Biochemist: Which surface of this alphaproteobacterial acylphosphatase does the nanobody cover? Both chains are numbered sequentially.

Target: MPETAIHVYIEGRVQGVWFRGWTQKQAVKLGLSGWVRNLSDGRVEAVFAGEPAKVDTMLSLCRKGPPLARVDNITTSETDAPAGAGFETRPTT

Starting nanobody: QVQLVESGGGLVQPGRSLRLSCAASGYISKFFRMAWYRQAPGKQRELVASIFDNGLPEYADSVKGRFTISRDNGKNTVYLQMNSLKPEDTAVYYCNVGWHSYWGQGTQVTVSS

Computed backbone of the complex, before any changes:
């Protein structure tokens, strides 16, 4: 059972740069569950759930993002872990 | 393994200041989030302040304007400057890194006449 779940909004040049695919790959490597999606306002939204140290590591990775991204801001809040295992990409809303 | 060493607590009069320090050691050299929590007798542990890897802080409403959190990433250390201390600030203060992963042993802060 995941110990910590963190909801984030990621702002900057973060769409059109393979952010969601990159995020899914990193989260799976770290053993995290949750999801990632683009928002129609240009932000990326995600929930990372799992071992707290691994969630913290994931957030540090998101500060850089994939090579073409420029991350200007990450807003975090604690949340409930999403139902289900694994890490998914959700549709843009 | 990550170990946290807290210092700077004590007994002071209302209106005075204290500065807490917490040094993290171990194989993890950088944390996205570092934080201070406190717990008064009979109460739940509560967030006092947190600070992110880019230096942006967040504060509980009860300490805004009086407390300042800061960090030195080169020393892997987080600080809490506590000014204008009030008796209601009396608590054990805990350093936390990695979103609840690692906790210090706590340092007592007592504010009384």
């Amino acid at each position: 059972m995941p110990e910590t779940a963190i909801h984030v909004y990621i702002e900057g040049r973060v769409q059109g740069v393979w952010f969601r695919g990159w995020t899914q790959k990193q989260a799976v490597k770290l053993g995290l569950s949750g999801w990632v999606r683009n928002l129609s306002d240009g932000r990326v939204e995600a929930v990372f759930a799992g071992e707290p140290a691994k969630v913290d590591t994931m957030l540090s990775l998101c500060r850089k993002g994939p090579p073409l991204a420029r991350v200007d801001n990450i807003t975090t809040s604690e949340t409930d872990a999403p139902a289900g295992a694994g890490f998914e990409t959700r549709p843009t809303t | 393994q990550v170990q946290l060493v807290e210092s700077g607590g004590g007994l002071v009069q209302p209106g005075r200041s204290l500065r807490l320090s917490c040094a993290a050691s171990g194989y993890i050299s950088k944390f996205f989030r570092m934080a201070w929590y406190r717990q008064a007798p009979g109460k739940q542990r509560e967030l006092v302040a947190s600070i992110f890897d880019n230096g942006l802080p967040e504060y509980a409403d009860s300490v805004k304007g009086r407390f300042t959190i800061s960090r030195d990433n080169g020393k892997n250390t987080v600080y809490l400057q506590m000014n204008s201390l009030k008796p209601e600030d009396t608590a054990v203060y805990y350093c936390n890194v990695g979103w609840h992963s690692y906790w210090g042993q706590g340092t007592q802060v007592t504010v009384s006449s």

Structural biologist: A helix, spanning target Ala53 to Arg63, and the neighbouring strands bearing Ile6, Ile74 and Thr76. All structures and binding effects here are computed, not measured, and may be mistaken.

Biochemist: The first step makes S29G+F52T+W99F in the nanobody. Is binding preserved?

Structural biologist: Ser29 has no steady contact, Phe52 grazes target Arg63 and Thr76, and Trp99 rests on Ile6, Asp56, Leu59, Thr76 and Glu78. Predicted binding is preserved and improved, making this the running best. Phe99 keeps Ile6, Asp56 and Leu59, while binder Asn54 gains a hydrogen bond to Arg63. The smaller ring may fit better, though no substitution is isolated.

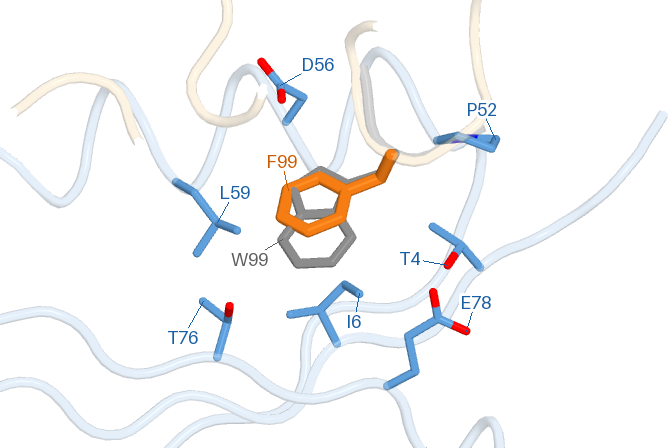
W99F near target Ile6, Asp56 and Leu59, with the old side chain gray, the new orange and target residues blue. Throughout, dashed lines are the polar contacts of just the one model drawn; the text counts only contacts that most of the models share.

Biochemist: Does F32K+T52W+N54Q retain, exceed or fall short of the running best?

Structural biologist: Phe32 lies against target Asp56, Leu59, Ile74 and Thr76; Thr52 brushes Arg63, and Asn54 hydrogen-bonds to it. The prediction falls far short, with no reliable pose. Lysine's charge probably suits that largely nonpolar patch poorly.

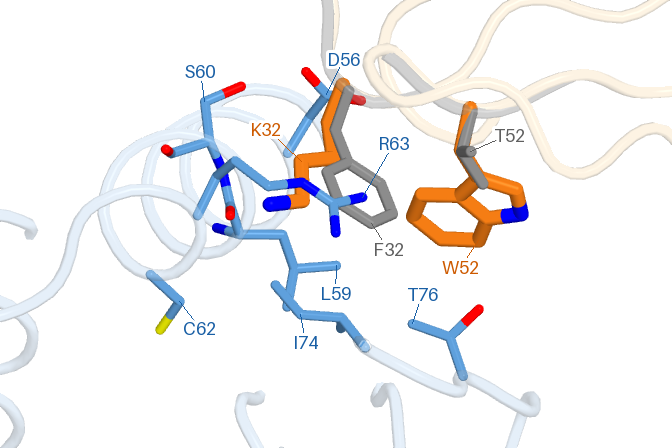
F32K and T52W overlaid on the earlier pose, near target Leu59, Arg63 and Ile74.

Biochemist: Does R33T+N54D+H100F favour or disfavour binding?

Structural biologist: Arg33's backbone hydrogen-bonds to target Asp56, Asn54 to Arg63, and His100 to Glu78. It strongly disfavours predicted binding. Aspartate could in principle pair with Arg63, but without a dependable pose the cause stays open.

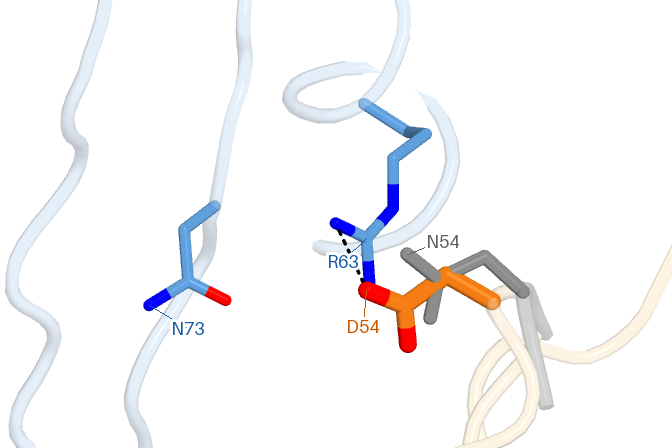
N54D beside target Arg63 and Asn73.

Biochemist: Is K30T+L56G+S101A worth synthesizing, if I want a variant predicted to bind more tightly?

Structural biologist: Lys30's backbone bonds to target Ser60, binder Leu56 has no stable contact, and Ser101 hydrogen-bonds to Ala53's backbone. Likely yes: it is predicted to bind better and becomes the running best. Thr30 keeps the backbone bond, and Ala101 nestles against target Pro52 and Ala53, which plausibly suit a methyl group.

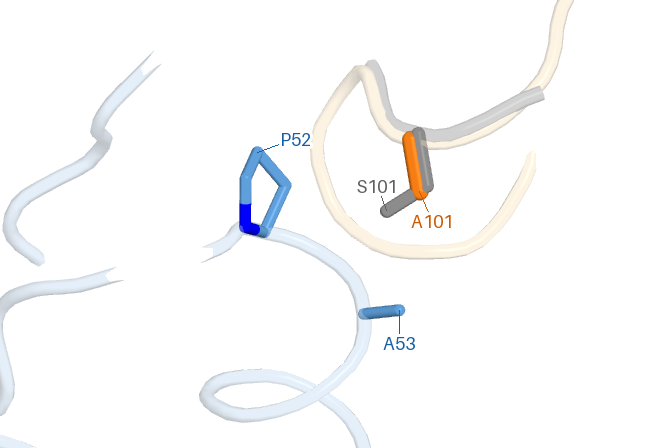
S101A beside target Pro52 and Ala53.

Biochemist: Does binding survive F32H+T52N+G98N?

Structural biologist: Phe32 covers the target's Leu59 patch, Thr52 grazes Arg63, and Gly98 skims Pro52, Ala53 and Asp56. No, predicted binding drops sharply, and the pose is uncertain. Histidine may be too polar there, or asparagine too large for the glycine's space.

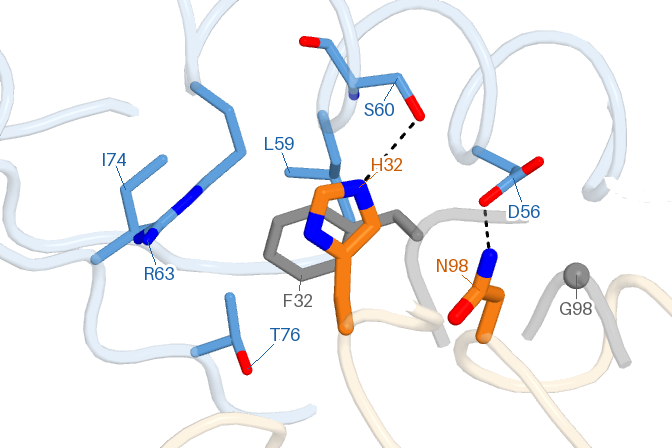
F32H and G98N near target Asp56, Leu59 and Ile74.

Biochemist: How does F31S+R33T+F99R compare with the running best?

Structural biologist: Phe31 brushes target Asp56 and Ser60, Arg33's backbone bonds to Asp56, and Phe99 contacts Ile6, Asp56 and Leu59. It falls far short in prediction, with no trustworthy placement. Burying arginine against Ile6 and Leu59 could be costly.

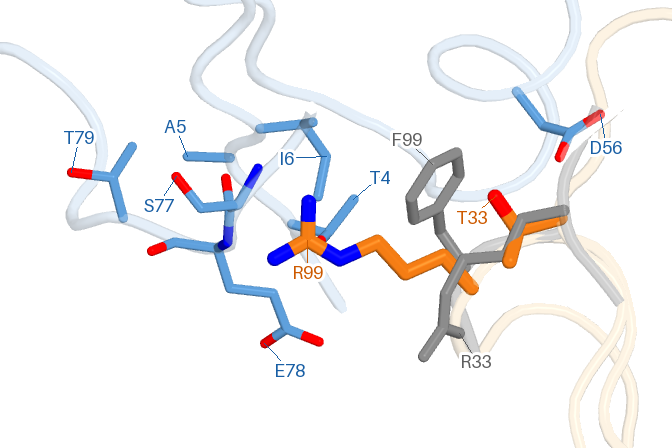
F99R and R33T overlaid on the earlier pose, near target Ile6, Asp56 and Glu78.

Biochemist: Does G98S+A101F+Y102I help or hinder?

Structural biologist: Gly98 skims the target helix, Ala101 touches Pro52 and Ala53, and Tyr102 leans on Ala53. It greatly hinders modelled binding. Ser98 hydrogen-bonds to Asp56 and Phe101 reaches Pro2 and Thr4, but Ile102 loses Ala53, and binder Arg33 and Phe99 lose Asp56. The added bulk may displace the loops.

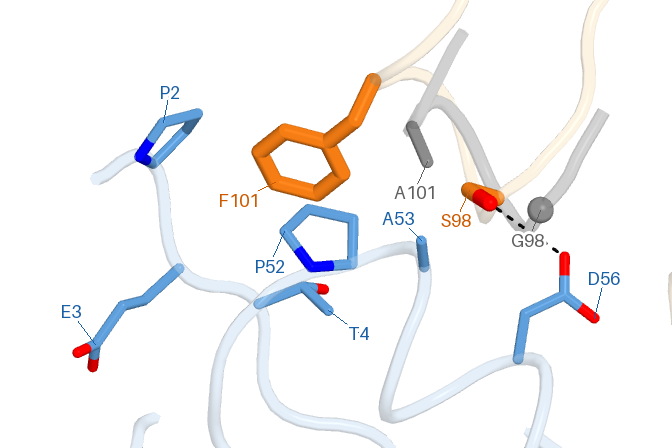
A101F and G98S near target Thr4, Pro52 and Asp56, with the old binder overlaid on the new pose.

Biochemist: Would I28T+E58N+H100T be worth making?

Structural biologist: Ile28 and Glu58 make no lasting contact; His100 hydrogen-bonds to target Glu78. Likely yes: predicted binding improves, and this becomes the running best. Thr100 gives up that bond and only grazes Thr4 and Pro52, while binder Phe99 gains Thr4. A smaller neighbour may let that ring settle, though the other substitutions could contribute.

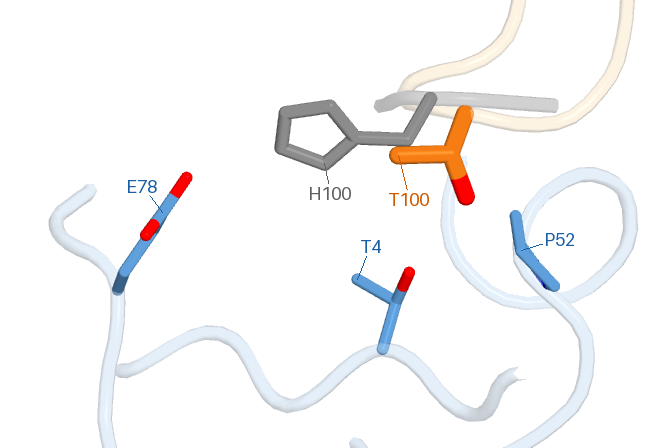
H100T near target Thr4, Pro52 and Glu78.

Biochemist: Is binding preserved with F32K+T52Q+F99K?

Structural biologist: Both phenylalanines rest on target Asp56 and Leu59, and Thr52 brushes Arg63. No, predicted binding is greatly reduced, leaving no credible pose. Charged side chains presumably cannot replace the rings' hydrophobic packing.

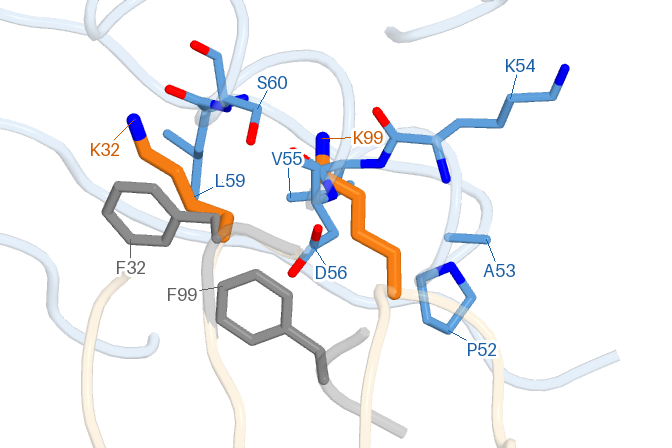
F99K and F32K overlaid on the earlier pose, near target Asp56 and Leu59.

Biochemist: Does G29S+F99W+T100R match, beat or trail the running best?

Structural biologist: Gly29 has no steady partner, Phe99 contacts target Thr4, Ile6, Asp56 and Leu59, and Thr100 grazes Thr4 and Pro52. It is predicted to trail badly. Trp99 trades Thr4 for Thr76, and Arg100 forms a salt bridge with Glu78. An exposed ion pair may gain little, but these contacts hardly explain so large a drop.

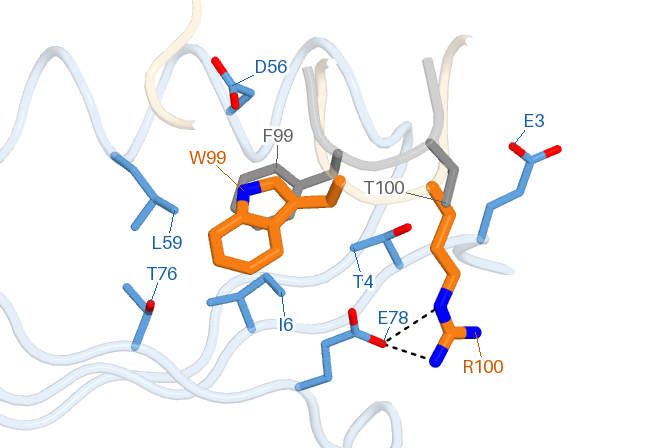
F99W and T100R near target Thr4, Thr76 and Glu78.

Biochemist: Is Y27F+F32L+G98N favourable or unfavourable?

Structural biologist: Tyr27 grazes target Thr57, Phe32 covers the Leu59 patch, and Gly98 skims the helix. The prediction is strongly unfavourable, and the pose unreliable. Leucine may lack the ring's flat surface, although G98N could equally be responsible.

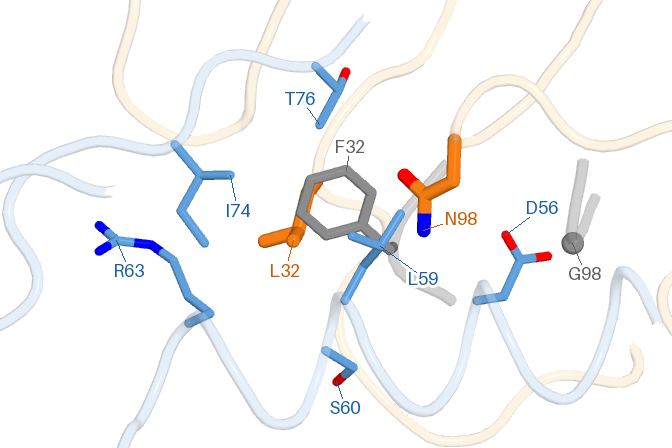
F32L and G98N near target Asp56, Leu59 and Ile74.

Biochemist: Should I synthesize N54L+G98V+F99M if my goal is higher predicted affinity?

Structural biologist: Asn54 bonds to target Arg63, Gly98 lies by Asp56, and Phe99 sits on Ile6 and Leu59. No, it is predicted to bind far worse, and no convincing pose emerges. Leucine's side chain cannot hydrogen-bond, and valine may crowd the helix.

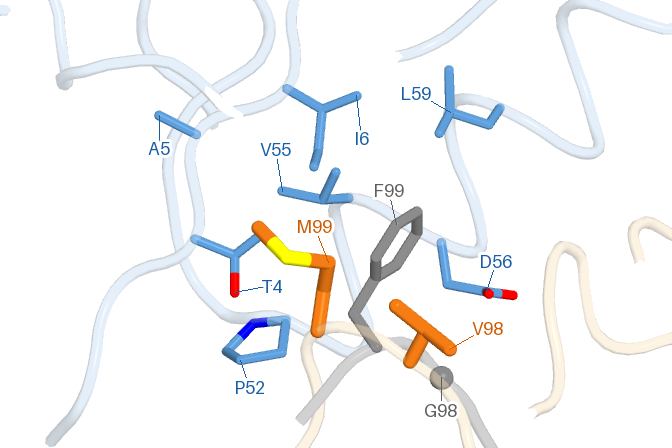
F99M and G98V overlaid on the earlier pose, near target Ile6, Asp56 and Leu59.

Biochemist: Does R33Y+F99W+T100R preserve binding?

Structural biologist: Arg33's backbone bonds to target Asp56, Phe99 spans Thr4 to Leu59, and Thr100 brushes Thr4 and Pro52. No, predicted binding is reduced. Tyr33 keeps the backbone bond, Trp99 hydrogen-bonds to Asp56, and Arg100 engages Thr4 and Glu78. However, binder Asn54 loses its Arg63 bond and Phe32 its packing on Asp56, perhaps outweighing those gains.

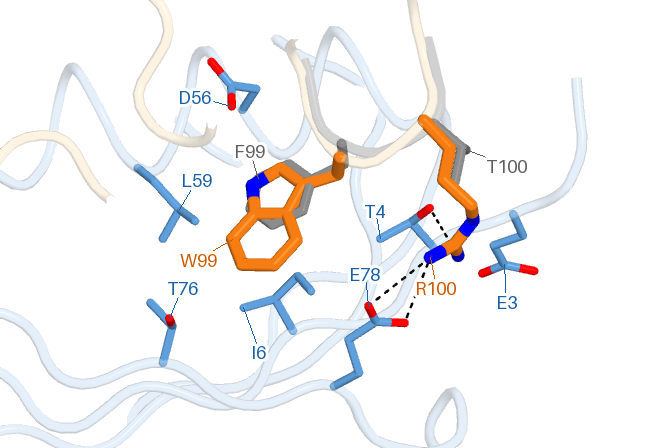
F99W and T100R near target Thr4, Asp56 and Glu78.

Biochemist: Where does T30V+T52L+T100R stand against the running best?

Structural biologist: Thr30's backbone bonds to target Ser60, Thr52 grazes Arg63, and Thr100 grazes Thr4 and Pro52. It falls far short in prediction. Val30 and Leu52 keep those contacts and Arg100 pairs with Glu78, but binder Asn54 loses its Arg63 bond and Phe99 loses Thr4. Reaching Glu78 may come at the expense of better contacts.

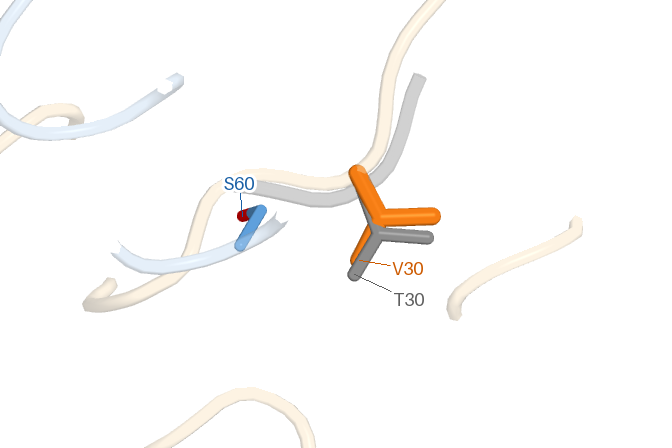
T30V beside target Ser60.

Biochemist: Does T30V+F32I+F99D favour binding?

Structural biologist: Thr30 holds target Ser60 through its backbone, and both phenylalanines contact Asp56 and Leu59. It heavily disfavours predicted binding, with no secure pose. Asp99 would put negative charge beside target Asp56, and isoleucine may fill the ring's space poorly.

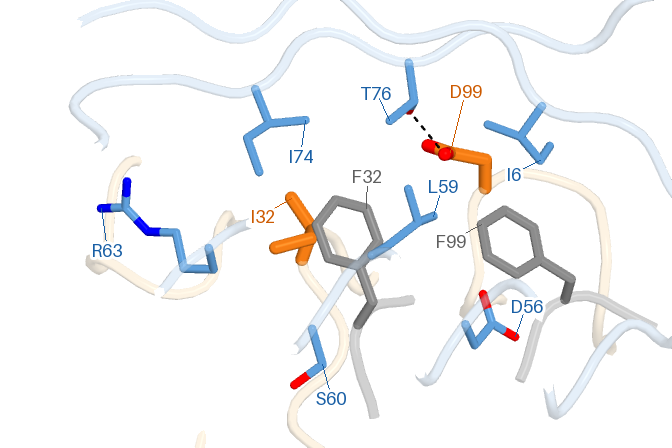
F32I and F99D near target Ile6, Asp56 and Leu59.

Biochemist: Is F32Y+G98K+F99L worth making?

Structural biologist: Phe32 reaches target Ile74 and Thr76, Gly98 skims the helix, and Phe99 reaches Thr4 and Ile6. No, it is expected to bind far worse, and its placement is doubtful. Lysine may not fit at 98, so tyrosine and leucine cannot be judged separately.

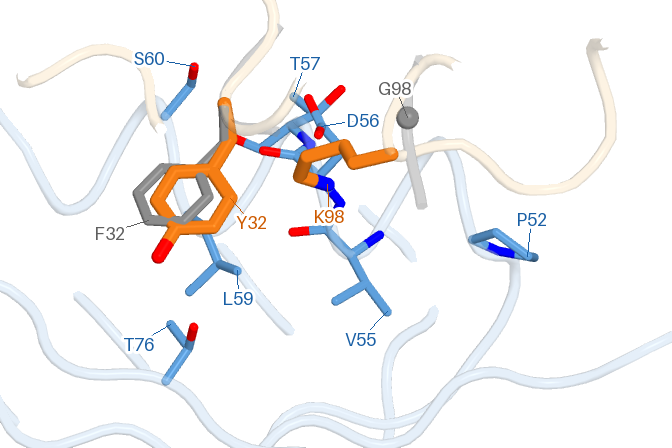
F32Y and G98K overlaid on the earlier pose, near target Asp56, Leu59 and Thr76.

Biochemist: Is binding maintained with T52N+D53Y+G98L?

Structural biologist: Thr52 brushes target Arg63, binder Asp53 forms a salt bridge with it, and Gly98 lies by the helix. No, predicted binding falls steeply, without a reliable pose. Tyrosine removes the charge pairing, and leucine probably crowds the helix.

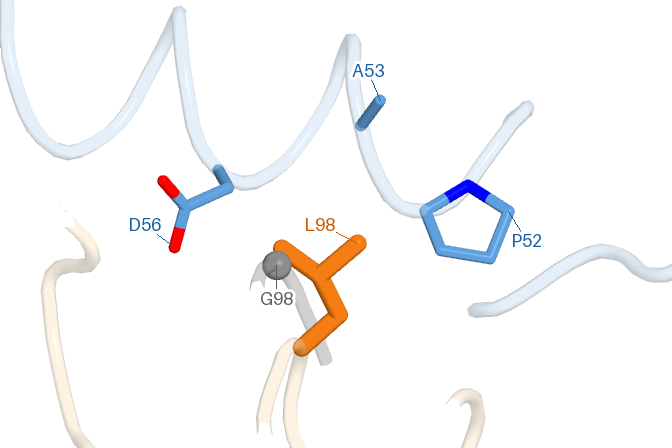
G98L near target Pro52, Ala53 and Asp56.

Biochemist: Which design is best overall?

Structural biologist: The one combining S29G+F52T+W99F, K30T+L56G+S101A and I28T+E58N+H100T. It is predicted to bind far better than the start, with a confidently modelled interface.

Final nanobody: QVQLVESGGGLVQPGRSLRLSCAASGYTGTFFRMAWYRQAPGKQRELVASITDNGGPNYADSVKGRFTISRDNGKNTVYLQMNSLKPEDTAVYYCNVGFTAYWGQGTQVTVSS

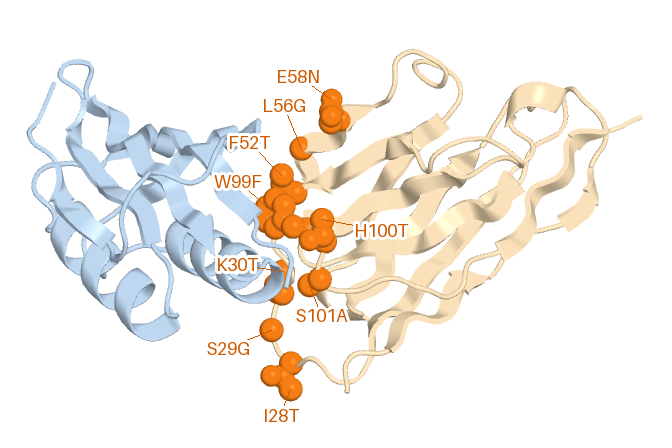
The final complex, with the target pale blue, the binder pale orange and side chains differing from the start as orange spheres.

Biochemist: What does this target want from a binder?

Structural biologist: The predictions favour phenylalanines at binder positions 32 and 99, covering target Leu59 and the adjacent strands. Binder Asp53 and Asn54 supply a negative charge and a hydrogen bond for Arg63, while the backbone at 30 bonds to Ser60, and at 32 and 33 to Asp56. Small residues suit CDR3 around Phe99: Gly98, Thr100 and Ala101, with Tyr102 resting on target Ala53.

They argue against charge in place of either ring, any side chain at 98, bulk at 101, and arginine at 100 reaching for Glu78. Because substitutions always come in groups, each single-position preference remains an inference.